# Shaping a helical minibinder against a DnaA N-terminal domain

Let's begin with the surface our binder covers: a patch of helices and loops where aromatic side chains lie between charged ones. It belongs to a DnaA N-terminal domain-containing protein from Bacillota.

Target sequence: MDYNEKQNAGNASTFGMKTEEYVAENSDAILERVKEYCRERMTEAVYDFYIKDLKVTGVTRYMTITLVVRSKFTLAVVSDRYGKMLEEAFEAVLGTAVHLQFETALEAESKNERS

Starting minibinder, 84 residues: SRRARRRRMAELARELRRHIDRIEAYERLERDPEFRRSPAGRAAARAIRRLTRLVARIHDAFDVLFPEEQASKARRALTGGDDD

The predicted pose of the binder on its target:
Amino acid sequence: MDYNEKQNAGNASTFGMKTEEYVAENSDAILERVKEYCRERMTEAVYDFYIKDLKVTGVTRYMTITLVVRSKFTLAVVSDRYGKMLEEAFEAVLGTAVHLQFETALEAESKNERS
Amino acid sequence: SRRARRRRMAELARELRRHIDRIEAYERLERDPEFRRSPAGRAAARAIRRLTRLVARIHDAFDVLFPEEQASKARRALTGGDDD
Repeated sequence: MDYNEKQNAGNASTFGMKTEEYVAENSDAILERVKEYCRERMTEAVYDFYIKDLKVTGVTRYMTITLVVRSKFTLAVVSDRYGKMLEEAFEAVLGTAVHLQFETALEAESKNERS
Repeated sequence: SRRARRRRMAELARELRRHIDRIEAYERLERDPEFRRSPAGRAAARAIRRLTRLVARIHDAFDVLFPEEQASKARRALTGGDDD
């Protein structure tokens, strides 16, 4: 009887963790909370041009979240200047670290048609 | 002053909007290979590089002005800003 109790303890710490599948299925709601986090920590102009229009297009292993931006220029600015803040925002919302990738809308359309 | 800082931030935001709109308009035209090779296309590429530098300077200004504005708000909260 006591032998089975010890085998279950190892997985209790993962119960309630966000999974890649959970994040993919709930990406709009999660991103909305991430956007609220960012909105309070930047000027309205920065938010309007770089954050407001972000969309999640994919979540892959190692909690890698792909975000679509509207242009090559905004991709460069977001990845160079706001990538760390976005990772911090996702971590604050999800309770776990994430890795971000960025792509343009044109790239997303050509790559992700089958997923 | 706080009013001057907020006015400067609004001015920079308008400049930022203008520069980004122009960059993105040029990027749309640059999707066409014939345009990219033309003299107009090469001028657009130079304009994108110049506008990108102007945008970087605006972001640098925001990096200074926004923390100053947040600190001002925090001071008001600590001094009982319910009465304004």

The binder's helix 1 runs past target Phe49 toward the stretch from Arg70 to Phe73. Its helix 3 meets target Phe73, Tyr50, Arg81 and the region around Thr43. Every structure and outcome here comes from a prediction model, so take them as plausible estimates rather than measurements. Each trial modifies the leading design, which we'll call the template.

## Trial 1: E27Q

E27Q, in helix 1, ranks far worse. Binder Glu27 rests against target Lys72 and Phe73 and hydrogen-bonds to the Phe73 backbone. Glutamine has a similar shape without the charge, but this variant cannot be placed reliably, so we have no new contacts to explain the drop.

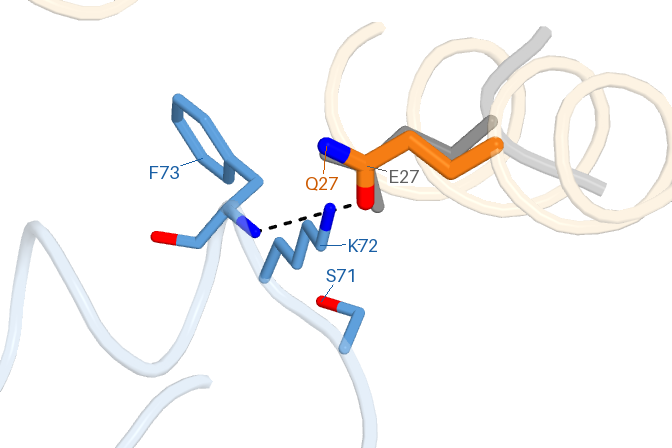
E27Q beside target Ser71, Lys72 and Phe73, with the old side chain gray, the new one orange and target residues blue. In every panel, a dashed line is a polar contact in that particular model; the text goes by what most predictions agree on, which may be fewer bonds.

## Trial 2: D21I

With D21I, computed binding goes up, and we have a new template. Neither aspartate nor isoleucine keeps a steady contact with the target, so the contacts don't explain it. Perhaps isoleucine suits helix 1 better, since aspartate is a poor helix former.

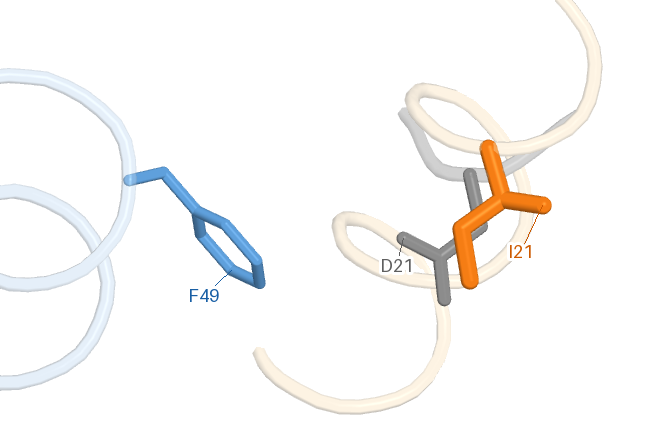
D21I, shown with target Phe49.

## Trial 3: L16G, T52S, H59T, F66W

Together, L16G, T52S, H59T and F66W outperform the template in silico, and all four carry forward. In helix 1, glycine gives up most of leucine's contact with target Phe49. In helix 3, serine stays against target Phe73, as threonine does.

Binder Thr59 keeps histidine's hydrogen bond to target Tyr50 but lets go of Arg81 and Tyr82, and binder Asp63 picks up a hydrogen bond to that Tyr82. The larger ring of binder Trp66 covers target Arg41, Met42 and Thr43 and now reaches Glu40. That wider coverage may help, but we can't credit any single substitution.

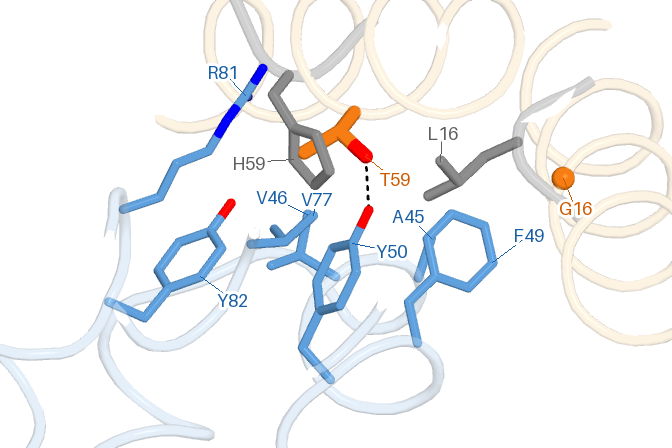
H59T and L16G, with target residues including Phe49, Tyr50, Arg81 and Tyr82.

## Trial 4: I23R, E24Y, E69R

Combine I23R, E24Y and E69R, and computed binding falls sharply. In the template, Ile23 lies against target Phe73, Glu24 forms a salt bridge with target Arg70, and Glu69, in helix 3, grazes target Thr43 and Glu44. The variant has no dependable bound arrangement. Putting a charge beside the ring and removing the salt bridge are both plausible causes.

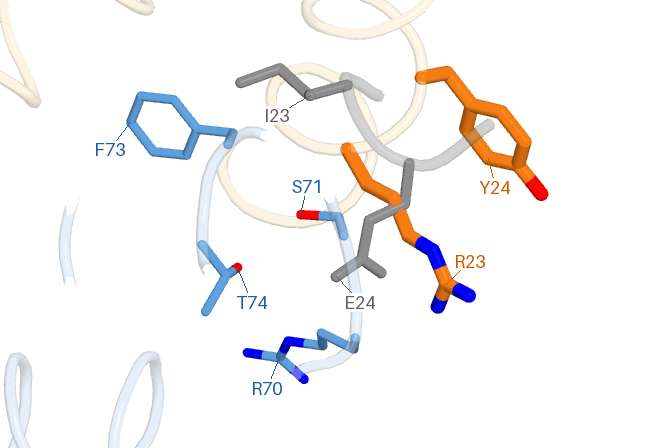
I23R and E24Y near target Arg70, Ser71, Phe73 and Thr74.

## Trial 5: G16L, E27Q, T59H

The set G16L, E27Q and T59H ranks worse. Binder Leu16 regains target Phe49, and binder His59 regains target Arg81 and Tyr82. Meanwhile binder Gln27 holds the target's Phe73 backbone but loses Ser71 and Lys72, and binder Ser52 leaves Phe73. We can't separate these effects, but notice that restoring contacts need not improve a design.

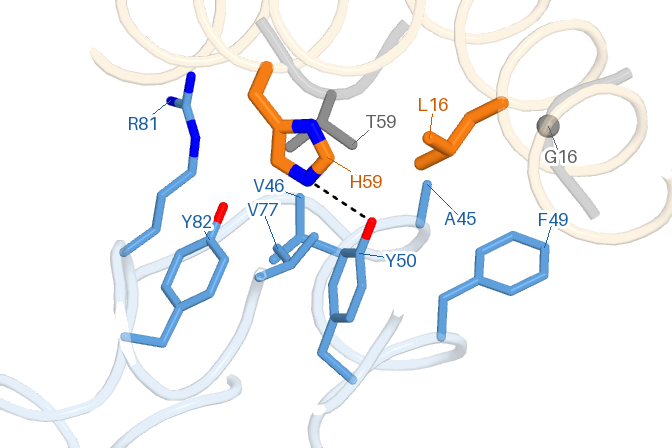
T59H and G16L, with target residues including Phe49, Tyr50, Arg81 and Tyr82.

## Trial 6: F62L

The F62L variant is predicted to bind more tightly and becomes the template. At this helix 3 position, phenylalanine touches target Thr43 and Ala45, whereas leucine nestles against Ala45, Val46 and Phe49. The smaller, branched side chain seems to fit this nonpolar patch better.

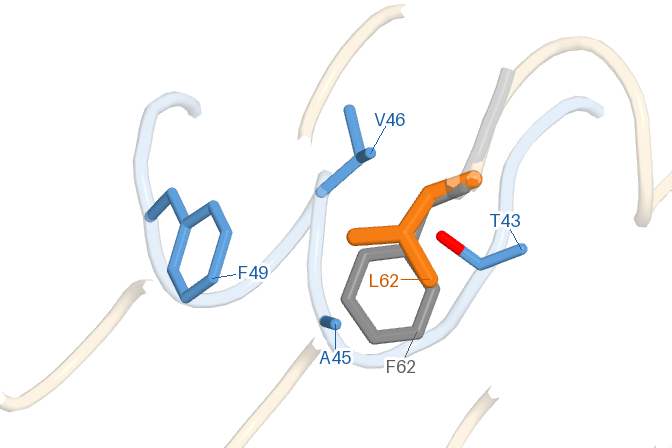
F62L among target Thr43, Ala45, Val46 and Phe49.

## Trial 7: T59W

T59W underperforms badly in silico. Binder Thr59 sits against target Tyr50 and hydrogen-bonds to it, while tryptophan yields no trustworthy complex. Both threonine and histidine can make that bond, so tryptophan is probably too bulky for the space.

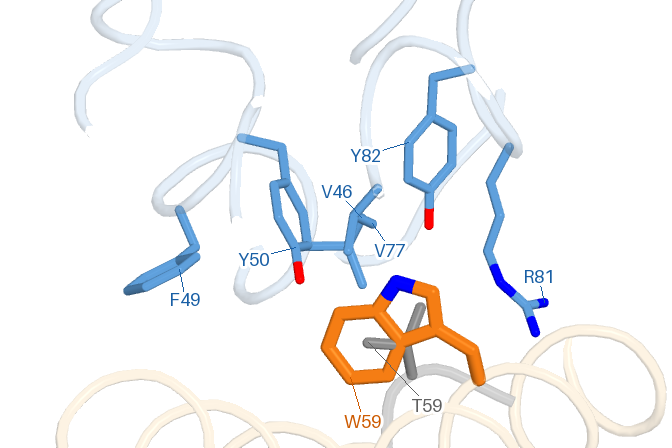
T59W, with target residues including Phe49, Tyr50, Arg81 and Tyr82.

## Trial 8: E24K

E24K sends computed binding down. Binder Glu24 pairs with target Arg70 and hydrogen-bonds to Ser71 in the same loop. Lysine loses both interactions and only brushes Ser71. A positive side chain is presumably a poor partner for the arginine.

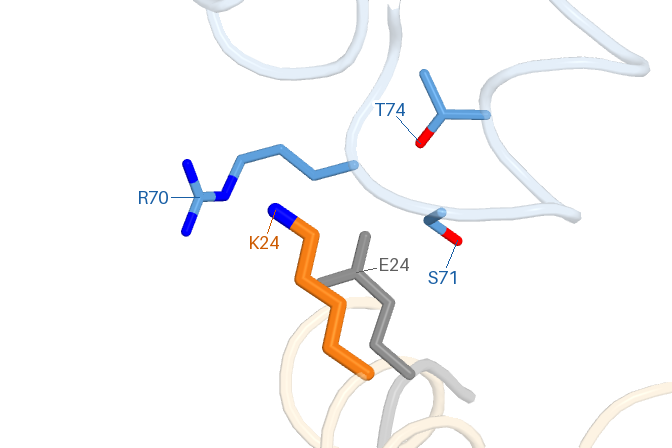
E24K beside target Arg70, Ser71 and Thr74.

## Trial 9: G16V, E27Q, A56Q, W66V

With G16V, E27Q, A56Q and W66V, the design ranks far worse. In the template, Gly16 and Ala56 hardly reach target Phe49 and Arg81, respectively, Glu27 bonds to the target backbone, and Trp66 spans target Glu40 to Thr43. Valine probably cannot cover that span, but the variant's placement is uncertain and any of the four could contribute.

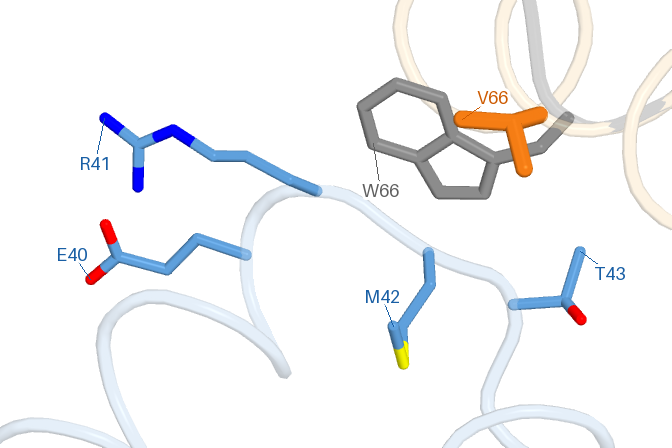
W66V beside target Glu40, Arg41, Met42 and Thr43.

## Trial 10: R17I, E24Q, E27H, S52A

R17I, E24Q, E27H and S52A give a design predicted to bind far more weakly. The template's Arg17 and Ser52 touch target Phe49 and Phe73, respectively, and its Glu24 and Glu27 engage the target from Arg70 to Phe73. No reliable complex emerges for the variant. Removing both acids beside a basic stretch may be costly, though this trial doesn't isolate that effect.

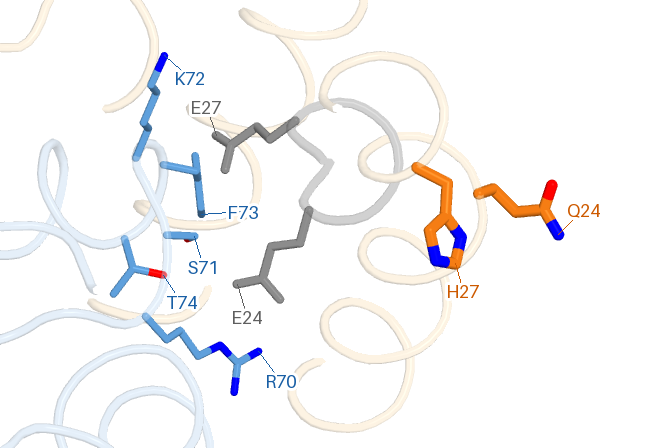
E27H and E24Q laid onto the template's pose, beside target Arg70 through Thr74.

## Trial 11: I20P, I23W, E24K, L62E

Computed binding plunges with I20P, I23W, E24K and L62E. In the template, both isoleucines touch target Phe73, Ile20 and Leu62 touch target Phe49, and Glu24 pairs with target Arg70. Without a credible variant structure, we can only list suspects: proline disrupts helices, tryptophan adds bulk, lysine reverses a charge, and glutamate suits a nonpolar patch poorly.

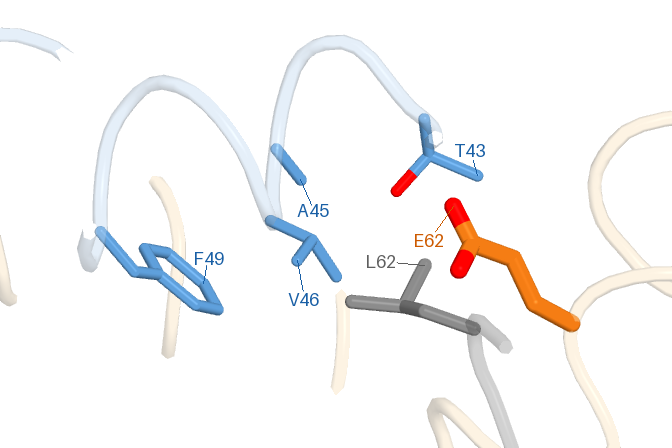
L62E laid onto the template's pose, among target Thr43, Ala45, Val46 and Phe49.

## Trial 12: I20R

I20R underperforms the template in silico. From helix 1, isoleucine contacts both target Phe49 and Phe73. Arginine keeps only Phe49 and brings its positive charge near target Arg70, while binder Leu62 slips off Phe49. Lost packing and charge repulsion are both likely costs.

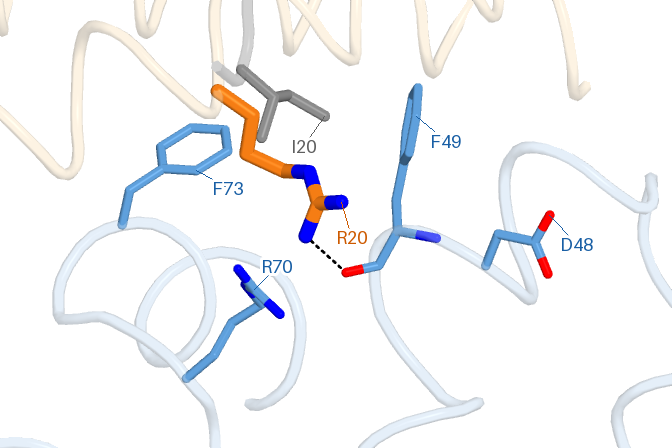
I20R with target Asp48, Phe49, Arg70 and Phe73.

## Trial 13: E27Q

On this template, E27Q ranks about the same and is not kept. Binder Glu27 hydrogen-bonds to the backbone of target Lys72 and Phe73, whereas glutamine only skims that stretch. Compare trial 1: the substitutions adopted since then may make the interface less dependent on this residue.

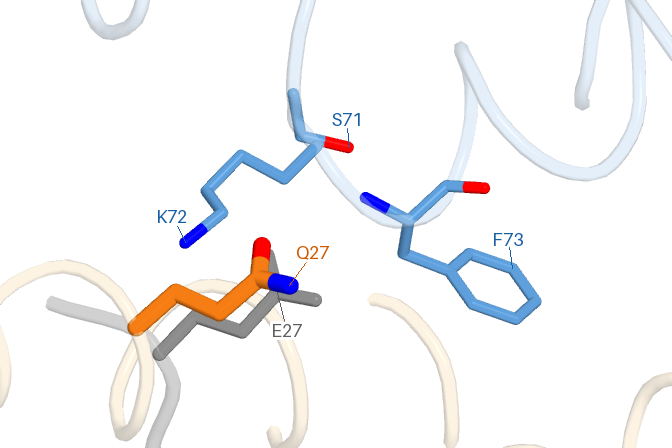
E27Q near target Ser71, Lys72 and Phe73.

## Trial 14: E27Q, S52T, T59H, W66F

The combination of E27Q, S52T, T59H and W66F ranks far worse. Binder Gln27 and Thr52 touch target Phe73, and binder His59 keeps the bond to target Tyr50 while adding Phe49 and Arg81. But Gln27 loses target Lys72, and Phe66 falls short of target Glu40.

Elsewhere, binder Leu62 loses target Val46 and Phe49, and binder Asp63 loses its bond to target Tyr82. The group appears to disturb how helix 3 is seated.

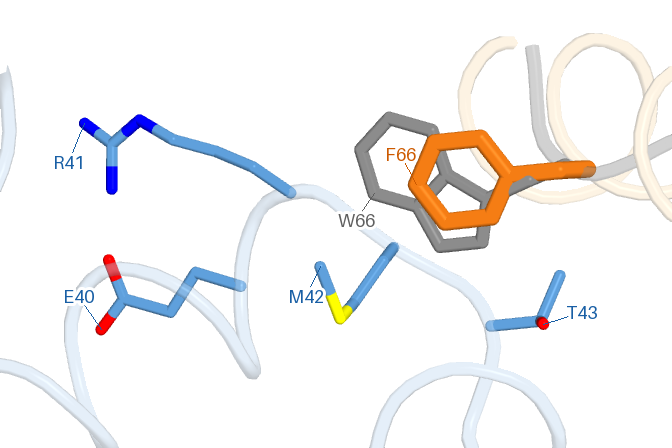
W66F beside target Glu40, Arg41, Met42 and Thr43.

## Trial 15: V55M, D63E, L78A

V55M, D63E and L78A, all in helix 3, raise computed binding and enter the template. Where valine touches only target Phe73, methionine also reaches Phe49. Glutamate keeps aspartate's hydrogen bond to target Tyr82 and adds a salt bridge to Arg81. Binder position 78 makes no lasting contact either way. The longer reach at 55 and 63 is a plausible explanation, though neither is tested alone.

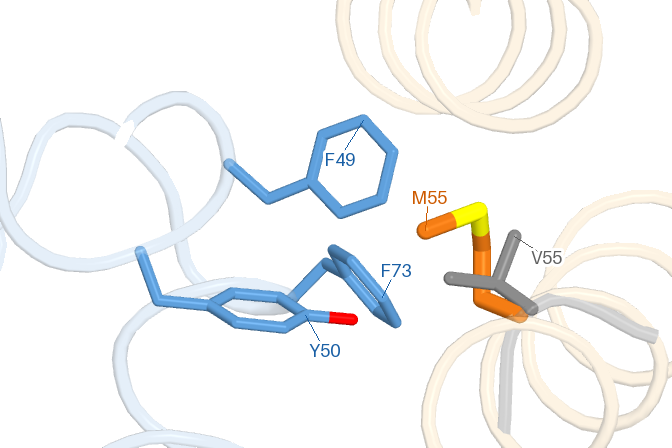
V55M with target Phe49, Tyr50 and Phe73.

## Trial 16: E27Q

E27Q leaves computed binding essentially unchanged, and the template keeps glutamate. Glutamine lies against target Lys72 and Phe73, retaining the hydrogen bond to the Phe73 backbone but not the one to Lys72. In this setting, the charge seems dispensable.

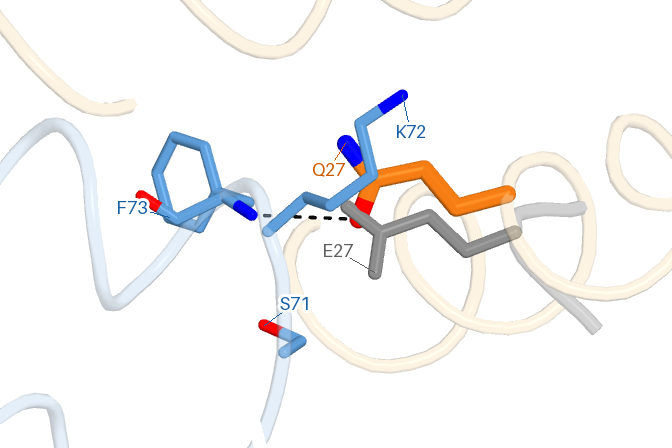
E27Q alongside target Ser71, Lys72 and Phe73.

## What this target wants

The best design comes from trial 15 and ranks far better than the start. It carries L16G, D21I, T52S, V55M, H59T, F62L, D63E, F66W and L78A, and its interface is predicted with confidence.

Final sequence: SRRARRRRMAELAREGRRHIIRIEAYERLERDPEFRRSPAGRAAARAIRRLSRLMARITDALEVLWPEEQASKARRAATGGDDD

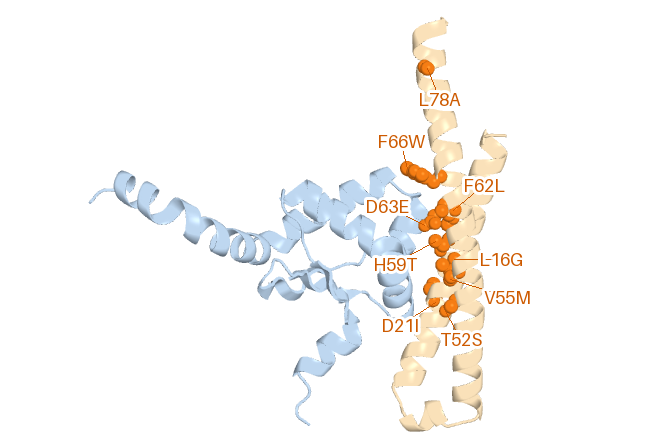
The final complex, with the target pale blue, the binder pale orange and side chains that differ from the start as orange spheres.

The predictions favor a nonpolar center over target Phe49 and Phe73, built from binder Ile20, Ile23, Met55 and Leu62, with a small Ser52 alongside. Leu62 also covers target Ala45 and Val46. They favor a compact hydrogen-bonding residue at binder position 59 for target Tyr50, and a broad aromatic at 66 for target Glu40 to Thr43, although the gains at 52, 55, 59, 63 and 66 come only in groups.

Around that center, they favor acids facing the target's arginines: binder Glu24 for Arg70, and binder Asp60 and Glu63 for Arg81. Binder Glu27 holds the backbone of target Lys72 and Phe73, and glutamine matches it only in later templates.

What should we avoid? The predictions argue against positive charge at binder positions 20 and 24, against tryptophan's bulk at 59, and against assuming that a substitution behaves the same way in every template.